# Side-chain swaps in a nanobody against a BACON domain-containing protein

The target was a BACON domain-containing protein from Bacteroidota.

Target sequence: MIKRIKKNKLNMTVFLFILSLFASCGPSDNFGYPSKIVFGREGGTRICSGTSSCYVVEITNYNGDGKTSQALTLDSLEVTYDWLTIKSKRPNRMQLEMTAAPNHTGKRRTLYVHGMVNNDAAEIKVVQY

Starting nanobody, numbered sequentially like the target: QVQLQESGGGLVQAGGSLRLSCAASGSISSIGIMTWYRQAPGKQREWVATMTSLGVTYYASSVEGRFTLSRDNAKNTVYLQMNSLKPEDTAVYYCNLFRGGTNYWGQGTQVTVSS

The predicted pose of the binder on its target:
């Protein structure tokens, strides 16, 4: 009777009682990752930190095109799609190193990052001016 | 708004097969993660399998090798092919779509495996 309790109806003060009230797997804290990261026109590298390790990372655009990081057996994660590169290495797999290329398009652009954690995912919207 | 509808459940003998469908309707994009869960009476909901937005699949150890996910993008439908079914697989099966920070749930479909 895991987590899927709608937040509006939730009495969340007791763990055992809350377990019976949660609809399973609400993204209550996005596994500690921010829901949005912003880069300026020049791009650059930023560290995005959560509280759980991602074992696979995907980058997609709004249309669902994109790229997935390498297979489950890697000591490190790396994926590049379009203007965004993401790396994560042992021993701190809770950090995603995000690098955005400079934006020469003259338009704001967006990519979506999903970091797989156990049975779920963190979702991070990455926006660049 | 996204609506999910599961189908394909039923009664089957142990060792048999079923294919579940999760069809999504409404305004959807291909950005999202589709997950199957199951819940037997008196038990906590259990993760079964996940397909990422790019089609990569992951399975619980209890079903790996017996269950297979697939997708028909033209129909906005994800399938769970369940082979070599066991009485322990008896449960209500739910699909979930995680997209835009929101989880969408279907109503569930019953699977009953008799010995």
């Amino acid at each position: 009777m895991i987590k899927r309790i709608k937040k509006n109806k939730l009495n969340m003060t007791v763990f055992l009682f809350i377990l019976s009230l949660f609809a399973s797997c609400g993204p209550s804290d996005n596994f500690g990752y921010p829901s949005k990261i912003v880069f300026g026109r020049e791009g650059g590298t930023r560290i995005c930190s959560g509280t759980s390790s991602c074992y696979v990372v995907e980058i997609t655009n709004y249309n669902g095109d994109g790229k997935t990081s390498q297979a489950l057996t890697l000591d490190s994660l790396e994926v590049t799609y379009d203007w965004l590169t993401i790396k994560s290495k042992r021993p701190n797999r809770m950090q995603l190193e995000m690098t955005a290329a400079p934006n020469h398009t003259g338009k704001r652009r967006t990519l979506y990052v999903h970091g797989m954690v156990n049975n779920d995912a963190a979702e991070i919207k990455v926006v660049q001016y | 708004q996204v609506q999910l509808q599961e189908s394909g459940g039923g009664l089957v003998q142990a060792g048999g097969s079923l294919r579940l469908s999760c069809a999504a309707s409404g305004s959807i994009s291909s950005i999202g993660i589709m997950t199957w869960y199951r819940q037997a009476p008196g038990k906590q909901r259990e993760w079964v399998a996940t397909m990422t937005s790019l089609g990569v699949t992951y399975y619980a150890s209890s079903v790996e090798g017996r269950f297979t996910l697939s997708r028909d993008n033209a129909k906005n439908t994800v399938y769970l092919q369940m082979n070599s079914l066991k009485p322990e697989d008896t449960a209500v099966y739910y699909c979930n779509l995680f997209r835009g920070g929101t989880n969408y749930w279907g109503q569930g479909t019953q699977v009953t495996v008799s010995s």

All structures and binding effects here were computed, not measured, and may be mistaken.

## Round 1: Y58F

The first swap removed the hydroxyl from binder Y58, a CDR2 residue that lay against target Y55. The result was a predicted gain, and this design became the incumbent. F58 kept the contact as the nanobody shifted position, suggesting that the ring suited this site and the hydroxyl was dispensable.

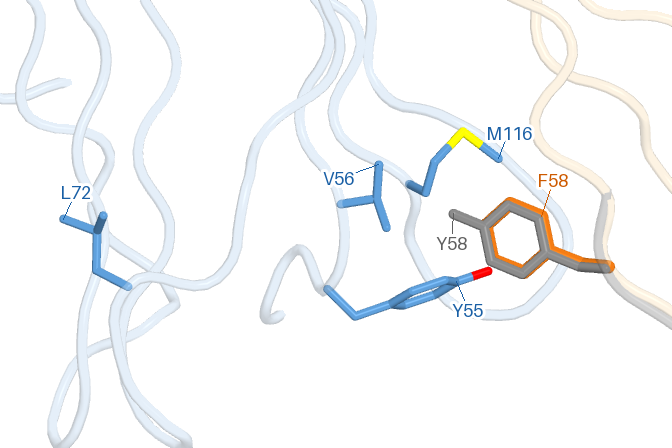
Y58F near target Y55, V56 and M116, with the old side chain gray, the new one orange and target residues blue. Throughout, dashed lines are the polar contacts of just the one model drawn; the description keeps to bonds found in a majority of the models.

## Round 2: F58L and N103I

Leucine replaced the binder ring beside target Y55, and isoleucine replaced N103, a CDR3 residue with no lasting target contact. The modelled interaction got weaker, so the incumbent stayed. L58 still met target Y55, I103 found no partner, and binder Y37 gained a hydrogen bond to target D120. Leucine may match a tyrosine less well than another ring does, but either swap could have been responsible.

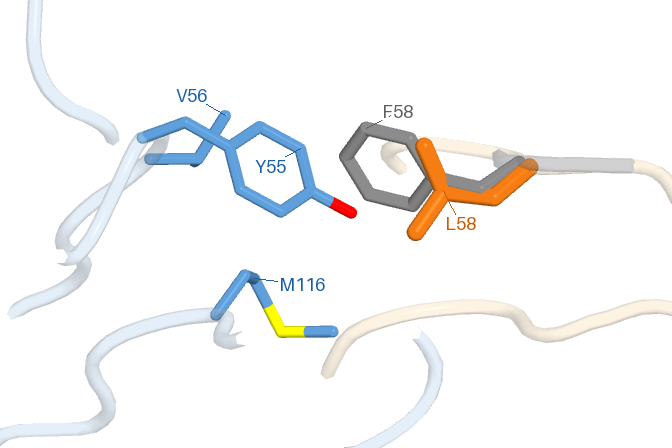
F58L beside target Y55, V56 and M116.

## Round 3: S29T, S30D, F58G and G100P

In CDR1, binder S29 grazed target N63 and S30 rested against it. Binder F58 met target Y55, while the backbone of G100 in CDR3 hydrogen-bonded to target E123.

A large predicted loss ruled out the set. The nanobody could not be placed reliably, leaving no contacts to interpret. Glycine removes the ring at 58 and proline cannot donate a backbone hydrogen bond, so both were plausible contributors.

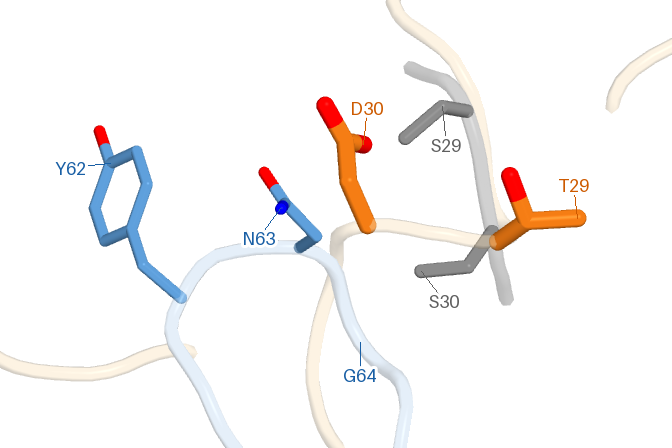
S30D and S29T near target Y62, N63 and G64.

## Round 4: S29I, T52I, V56P and F58L

Binder S29 lightly touched target N63. In CDR2, T52 hydrogen-bonded to target E58 and lay against M116, while binder V56 and F58 met target T68 and Y55, respectively.

The modelled interaction became much weaker, and the swaps were discarded. I29 and P56 had no stable partners, I52 moved to target H114 and M116, and L58 to target M116 and N119. Binder L54 also lost target T68. Isoleucine cannot replace threonine's hydrogen bond, which may have helped displace CDR2, although no swap was isolated.

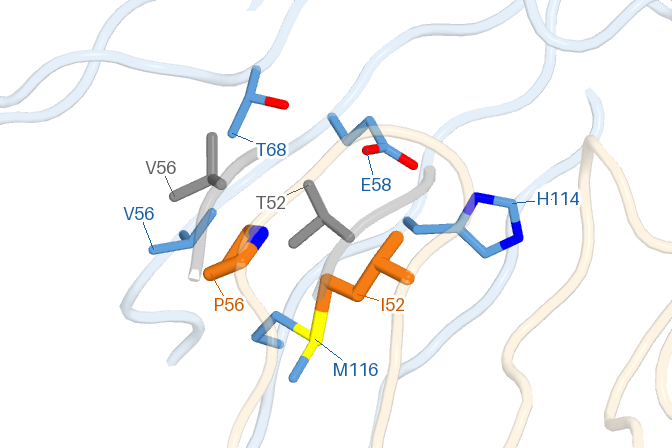
T52I and V56P among target V56, E58, T68, H114 and M116.

## Round 5: N103L

Binder N103, still without a regular partner, was now changed alone. This brought a predicted loss and was not kept. L103 only brushed target S24 and G26, which did little to explain the result. A hydrophobic side chain may have been left too exposed, and N103I could likewise have contributed in round 2.

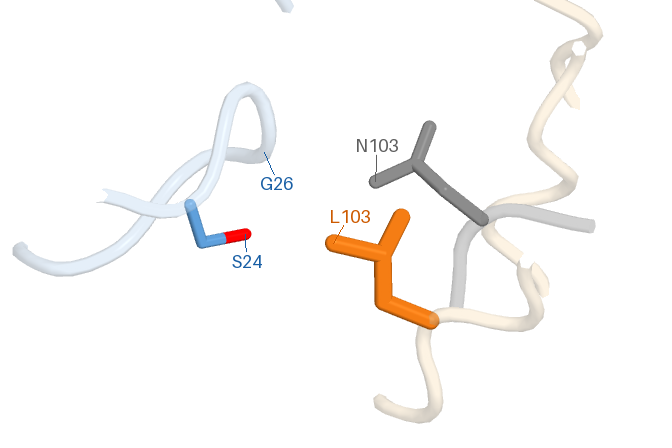
N103L near target S24 and G26.

## Round 6: V56I and G100L

Both swaps added hydrophobic bulk, at binder V56 against target T68 and at G100, whose backbone bonded to target E123. The modelled interaction got stronger, making this the new incumbent.

I56 stayed on target T68, while L100 kept the backbone bond and reached target Y62 and Y112. With the nanobody repositioned, binder S29 hydrogen-bonded to the backbone of target Y62, and the backbone of binder L54 to target E58. Covering the tyrosines was a likely benefit, though its share could not be separated from that of V56I.

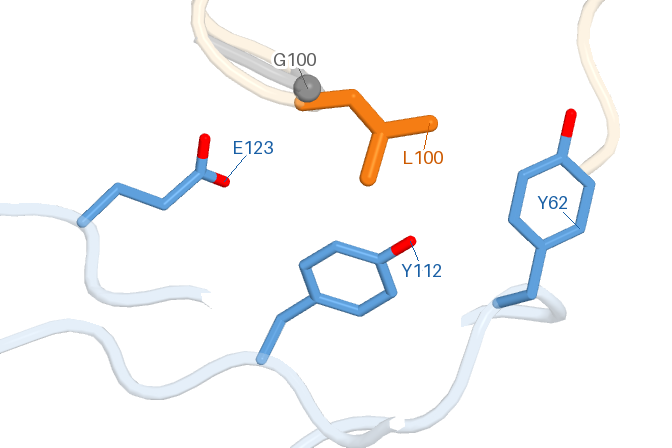
G100L with target Y62, Y112 and E123.

## Round 7: T50N

Binder T50 in CDR2 hydrogen-bonded to the backbone of target N119. With asparagine there, predicted binding was about the same, and the incumbent stood. N50 only skimmed target M116, N119 and D120, while binder F58 gained contact with target V56. The threonine's bond was apparently minor or offset elsewhere.

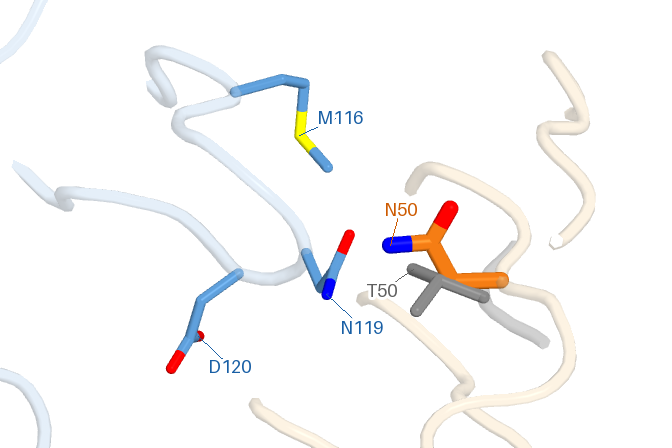
T50N near target M116, N119 and D120.

## Round 8: L100Y

Tyrosine replaced binder L100, which lay against target Y62 and Y112 and bonded through its backbone to E123. The modelled interaction was essentially unchanged, so leucine remained. Y100 preserved all these contacts, suggesting that either a branched or an aromatic side chain could cover the target's tyrosines.

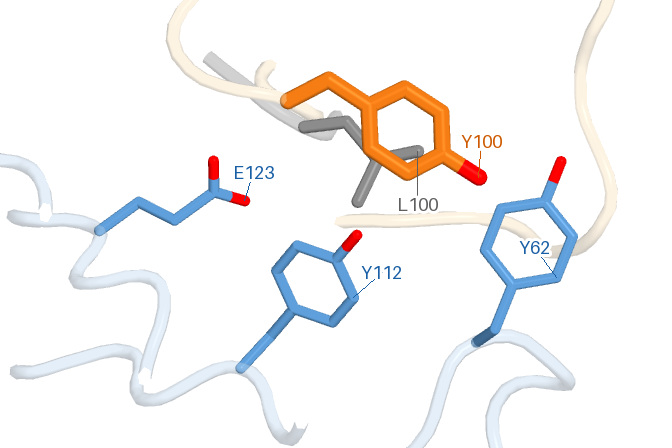
L100Y with target Y62, Y112 and E123.

## Round 9: S29A, T52K, G101Q and N103R

Binder S29 hydrogen-bonded to the backbone of target Y62, and T52 to target E58. In CDR3, the backbone of G101 bonded to target E123, while N103 had no consistent partner.

The combination gave a large predicted loss and was dropped. A29 lost contact, and K52 lay against target E58 and M116 without a hydrogen bond. Q101 added a bond to the backbone of target S35, and R103 formed a salt bridge with target D120. These additions may have been outweighed by the lost bonds, with position 52 again a suspect.

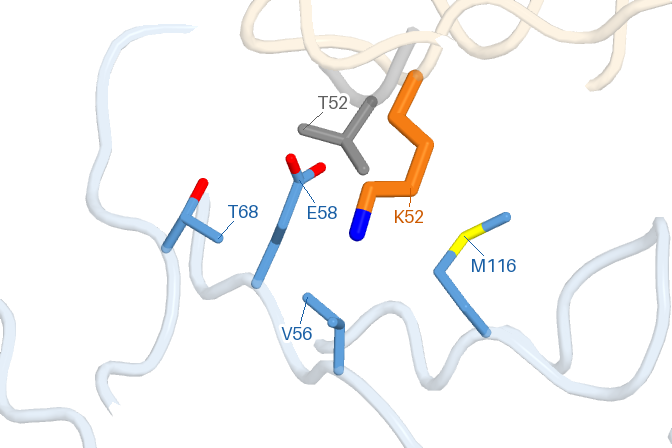
T52K among target V56, E58, T68 and M116.

## Round 10: I33S and L100D

Polar residues replaced binder I33 in CDR1, which rested on target H114, and L100, which covered target Y62 and Y112. The modelled interaction weakened sharply, leaving the incumbent in place.

S33 scarcely reached target H114 and A121. D100 hydrogen-bonded to target Y112 but lost the nonpolar contacts and brought a negative charge close to target E123, whose bond to binder G101 disappeared. Repulsion and reduced hydrophobic cover probably both mattered.

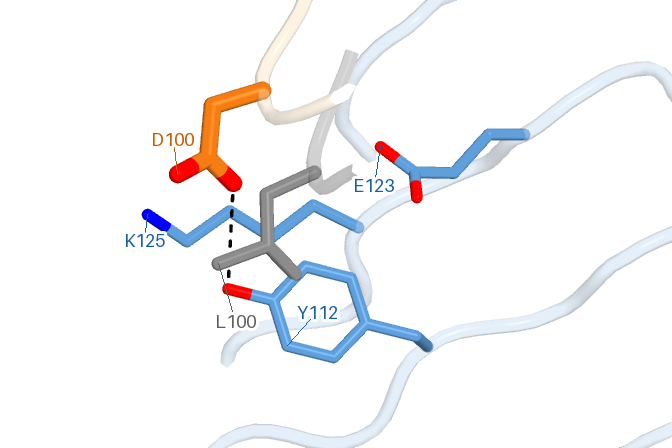
L100D near target Y112, E123 and K125, with the old binder laid onto the new pose.

## Round 11: L54K

Binder L54 in CDR2 spread across target E58, T60, G66, K67 and T68, with a backbone hydrogen bond to E58. Lysine produced a predicted loss and was rejected. K54 touched only target E58 and G66, lacked the backbone bond and made no salt bridge. Leucine's compact, nonpolar shape probably fitted these strands better than a flexible, charged chain.

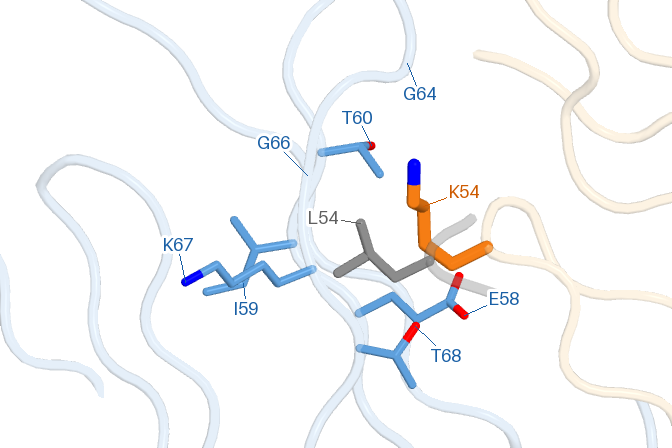
L54K near target E58, T60, G66, K67 and T68.

## Round 12: S29R

Arginine replaced binder S29, which touched target Y62 and hydrogen-bonded to its backbone. Predicted binding hardly moved, and serine stayed. R29 still lay against target Y62 but bonded to N63 instead, apparently an even trade along this loop.

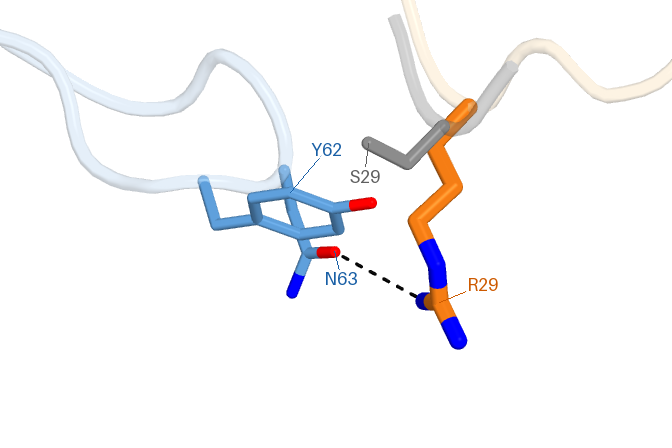
S29R beside target Y62 and N63.

## Round 13: S53I

Binder S53 in CDR2 made only glancing contact with target E58 and T60. Isoleucine delivered a predicted gain and joined the incumbent.

I53 nestled against target T60, G64 and H114, and its backbone hydrogen-bonded to E58. As the nanobody adjusted, binder I31 met target N63 and binder S29 left target Y62. The larger side chain probably filled space that serine had left open.

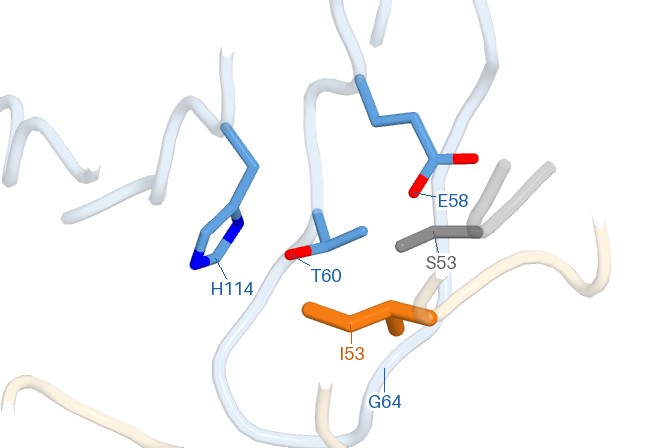
S53I among target E58, T60, G64 and H114.

## Round 14: T50S and F58W

Binder T50 by now only grazed target M116 and N119, while F58 still rested on target Y55. With both swapped, the modelled interaction got weaker, and neither was retained. S50 brushed target N119, and W58 left target Y55 for faint contacts with V56, M116 and N118. Tryptophan may have been too large, though T50S could also have contributed.

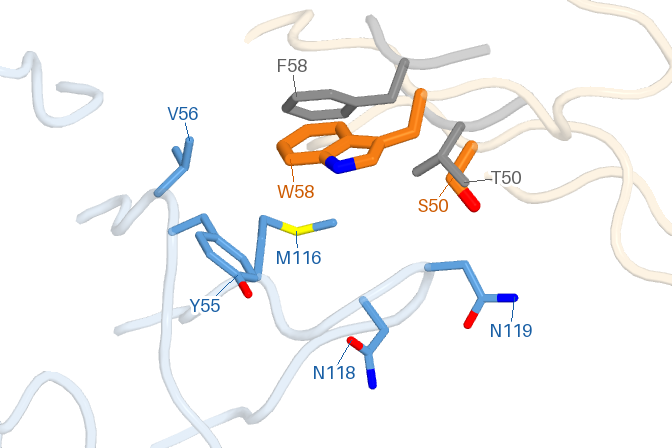
F58W and T50S near target Y55, V56, M116, N118 and N119.

## Round 15: S30I, M34T, G101S and N103H

Binder S30 and M34 in CDR1 and N103 in CDR3 had no persistent target contacts, while G101 bonded through its backbone to target E123. Together the swaps gave a predicted gain, and all entered the incumbent.

S101 kept the backbone bond and added a side-chain hydrogen bond to target E123, although binder L100 lost its own bond there. H103 skimmed target D120, and I30 and T34 remained out of contact. The serine hydroxyl offered the clearest explanation, but its effect was not isolated.

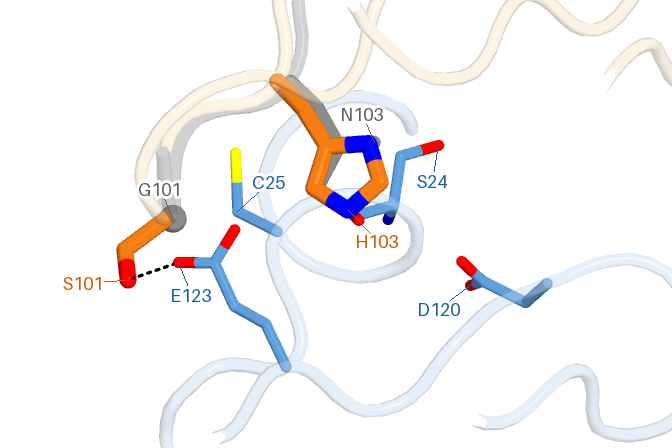
G101S and N103H near target S24, C25, D120 and E123.

## Round 16: S101W

Tryptophan replaced binder S101, which bonded to target E123 through both backbone and side chain. No appreciable predicted change followed, so serine was kept. W101 made both kinds of bond and also touched target N30 and S35, while binder L100 regained its backbone bond. The site seemed to tolerate bulk without rewarding it.

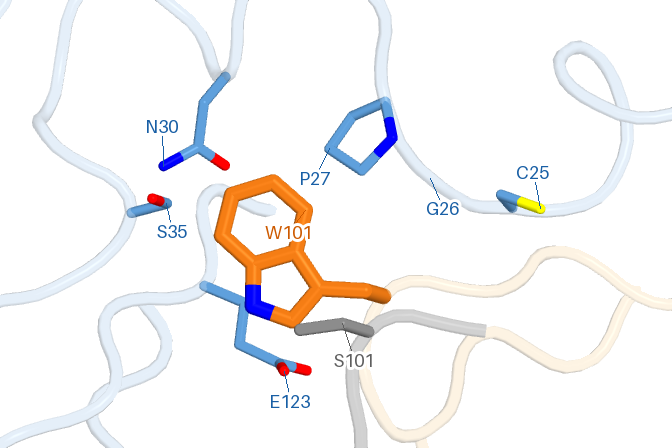
S101W near target P27, N30, S35 and E123.

## Round 17: I53R and H103D

Charged residues replaced binder I53, seated against target T60, G64 and H114, and H103, which grazed target D120. The outcome was a predicted loss, and the incumbent held.

R53 hydrogen-bonded to target T60 and the backbones of N61 and Y62, while D103 formed a salt bridge with target R4. However, the backbones of binder positions 53 and 54 no longer bonded to target E58. The new polar contacts may not have repaid that cost, though the swaps' separate effects were unknown.

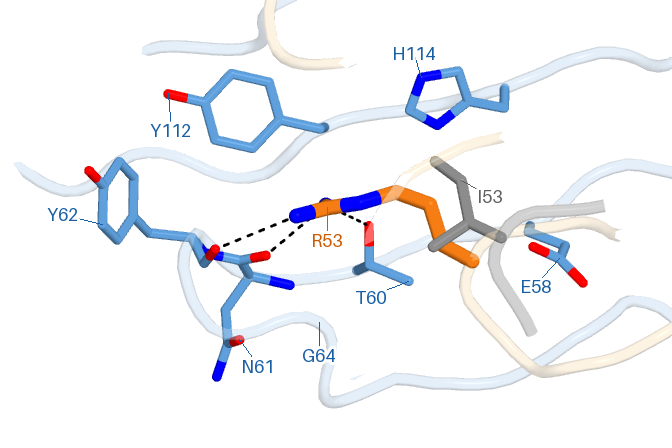
I53R among target E58, T60, N61, Y62 and H114.

## The final design

The best design came from round 15 and carried S30I, M34T, S53I, V56I, Y58F, G100L, G101S and N103H. Its interface was modelled with confidence and represented a large predicted gain over the start.

Final sequence: QVQLQESGGGLVQAGGSLRLSCAASGSISIIGITTWYRQAPGKQREWVATMTILGITFYASSVEGRFTLSRDNAKNTVYLQMNSLKPEDTAVYYCNLFRLSTHYWGQGTQVTVSS

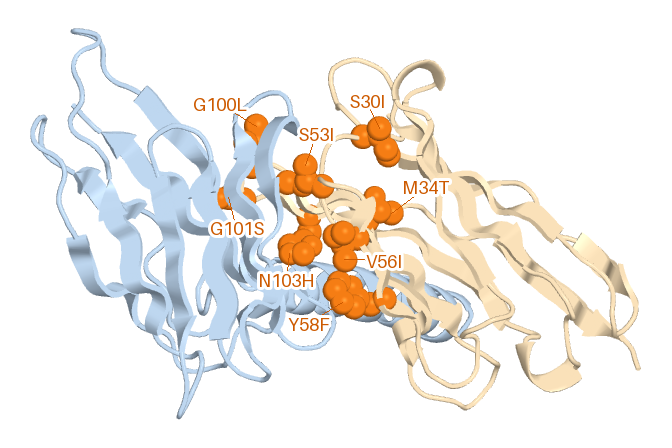
The whole final complex, with the target pale blue, the binder pale orange and side chains that differ from the start as orange spheres.

## What the predictions favored

The predictions favored hydrophobic cover of the target's strands, anchored by hydrogen bonds to its E58 and E123. In CDR2, this meant threonine at 52 bonding to target E58, isoleucine at 53 against target T60 and H114, and leucine at 54 reaching across to target T68. Isoleucine at 56 also met target T68, and phenylalanine at 58 suited target Y55.

In CDR3, the preferred designs had leucine or tyrosine at 100 over target Y62 and Y112, and a hydrogen-bond donor such as serine at 101 facing target E123. Binder I31, I33, W47 and F98 completed the interface, though none was varied alone.

Single swaps argued against lysine at binder position 54 and leucine at 103. Combined swaps cast less certain doubt on replacing binder T52 or I33, putting arginine at 53, departing from a phenylalanine-sized ring at 58, or placing proline or an acid at 100. Added salt bridges did not rescue any design, and the modelled interaction generally fared best when close nonpolar fit left the glutamate hydrogen bonds in place.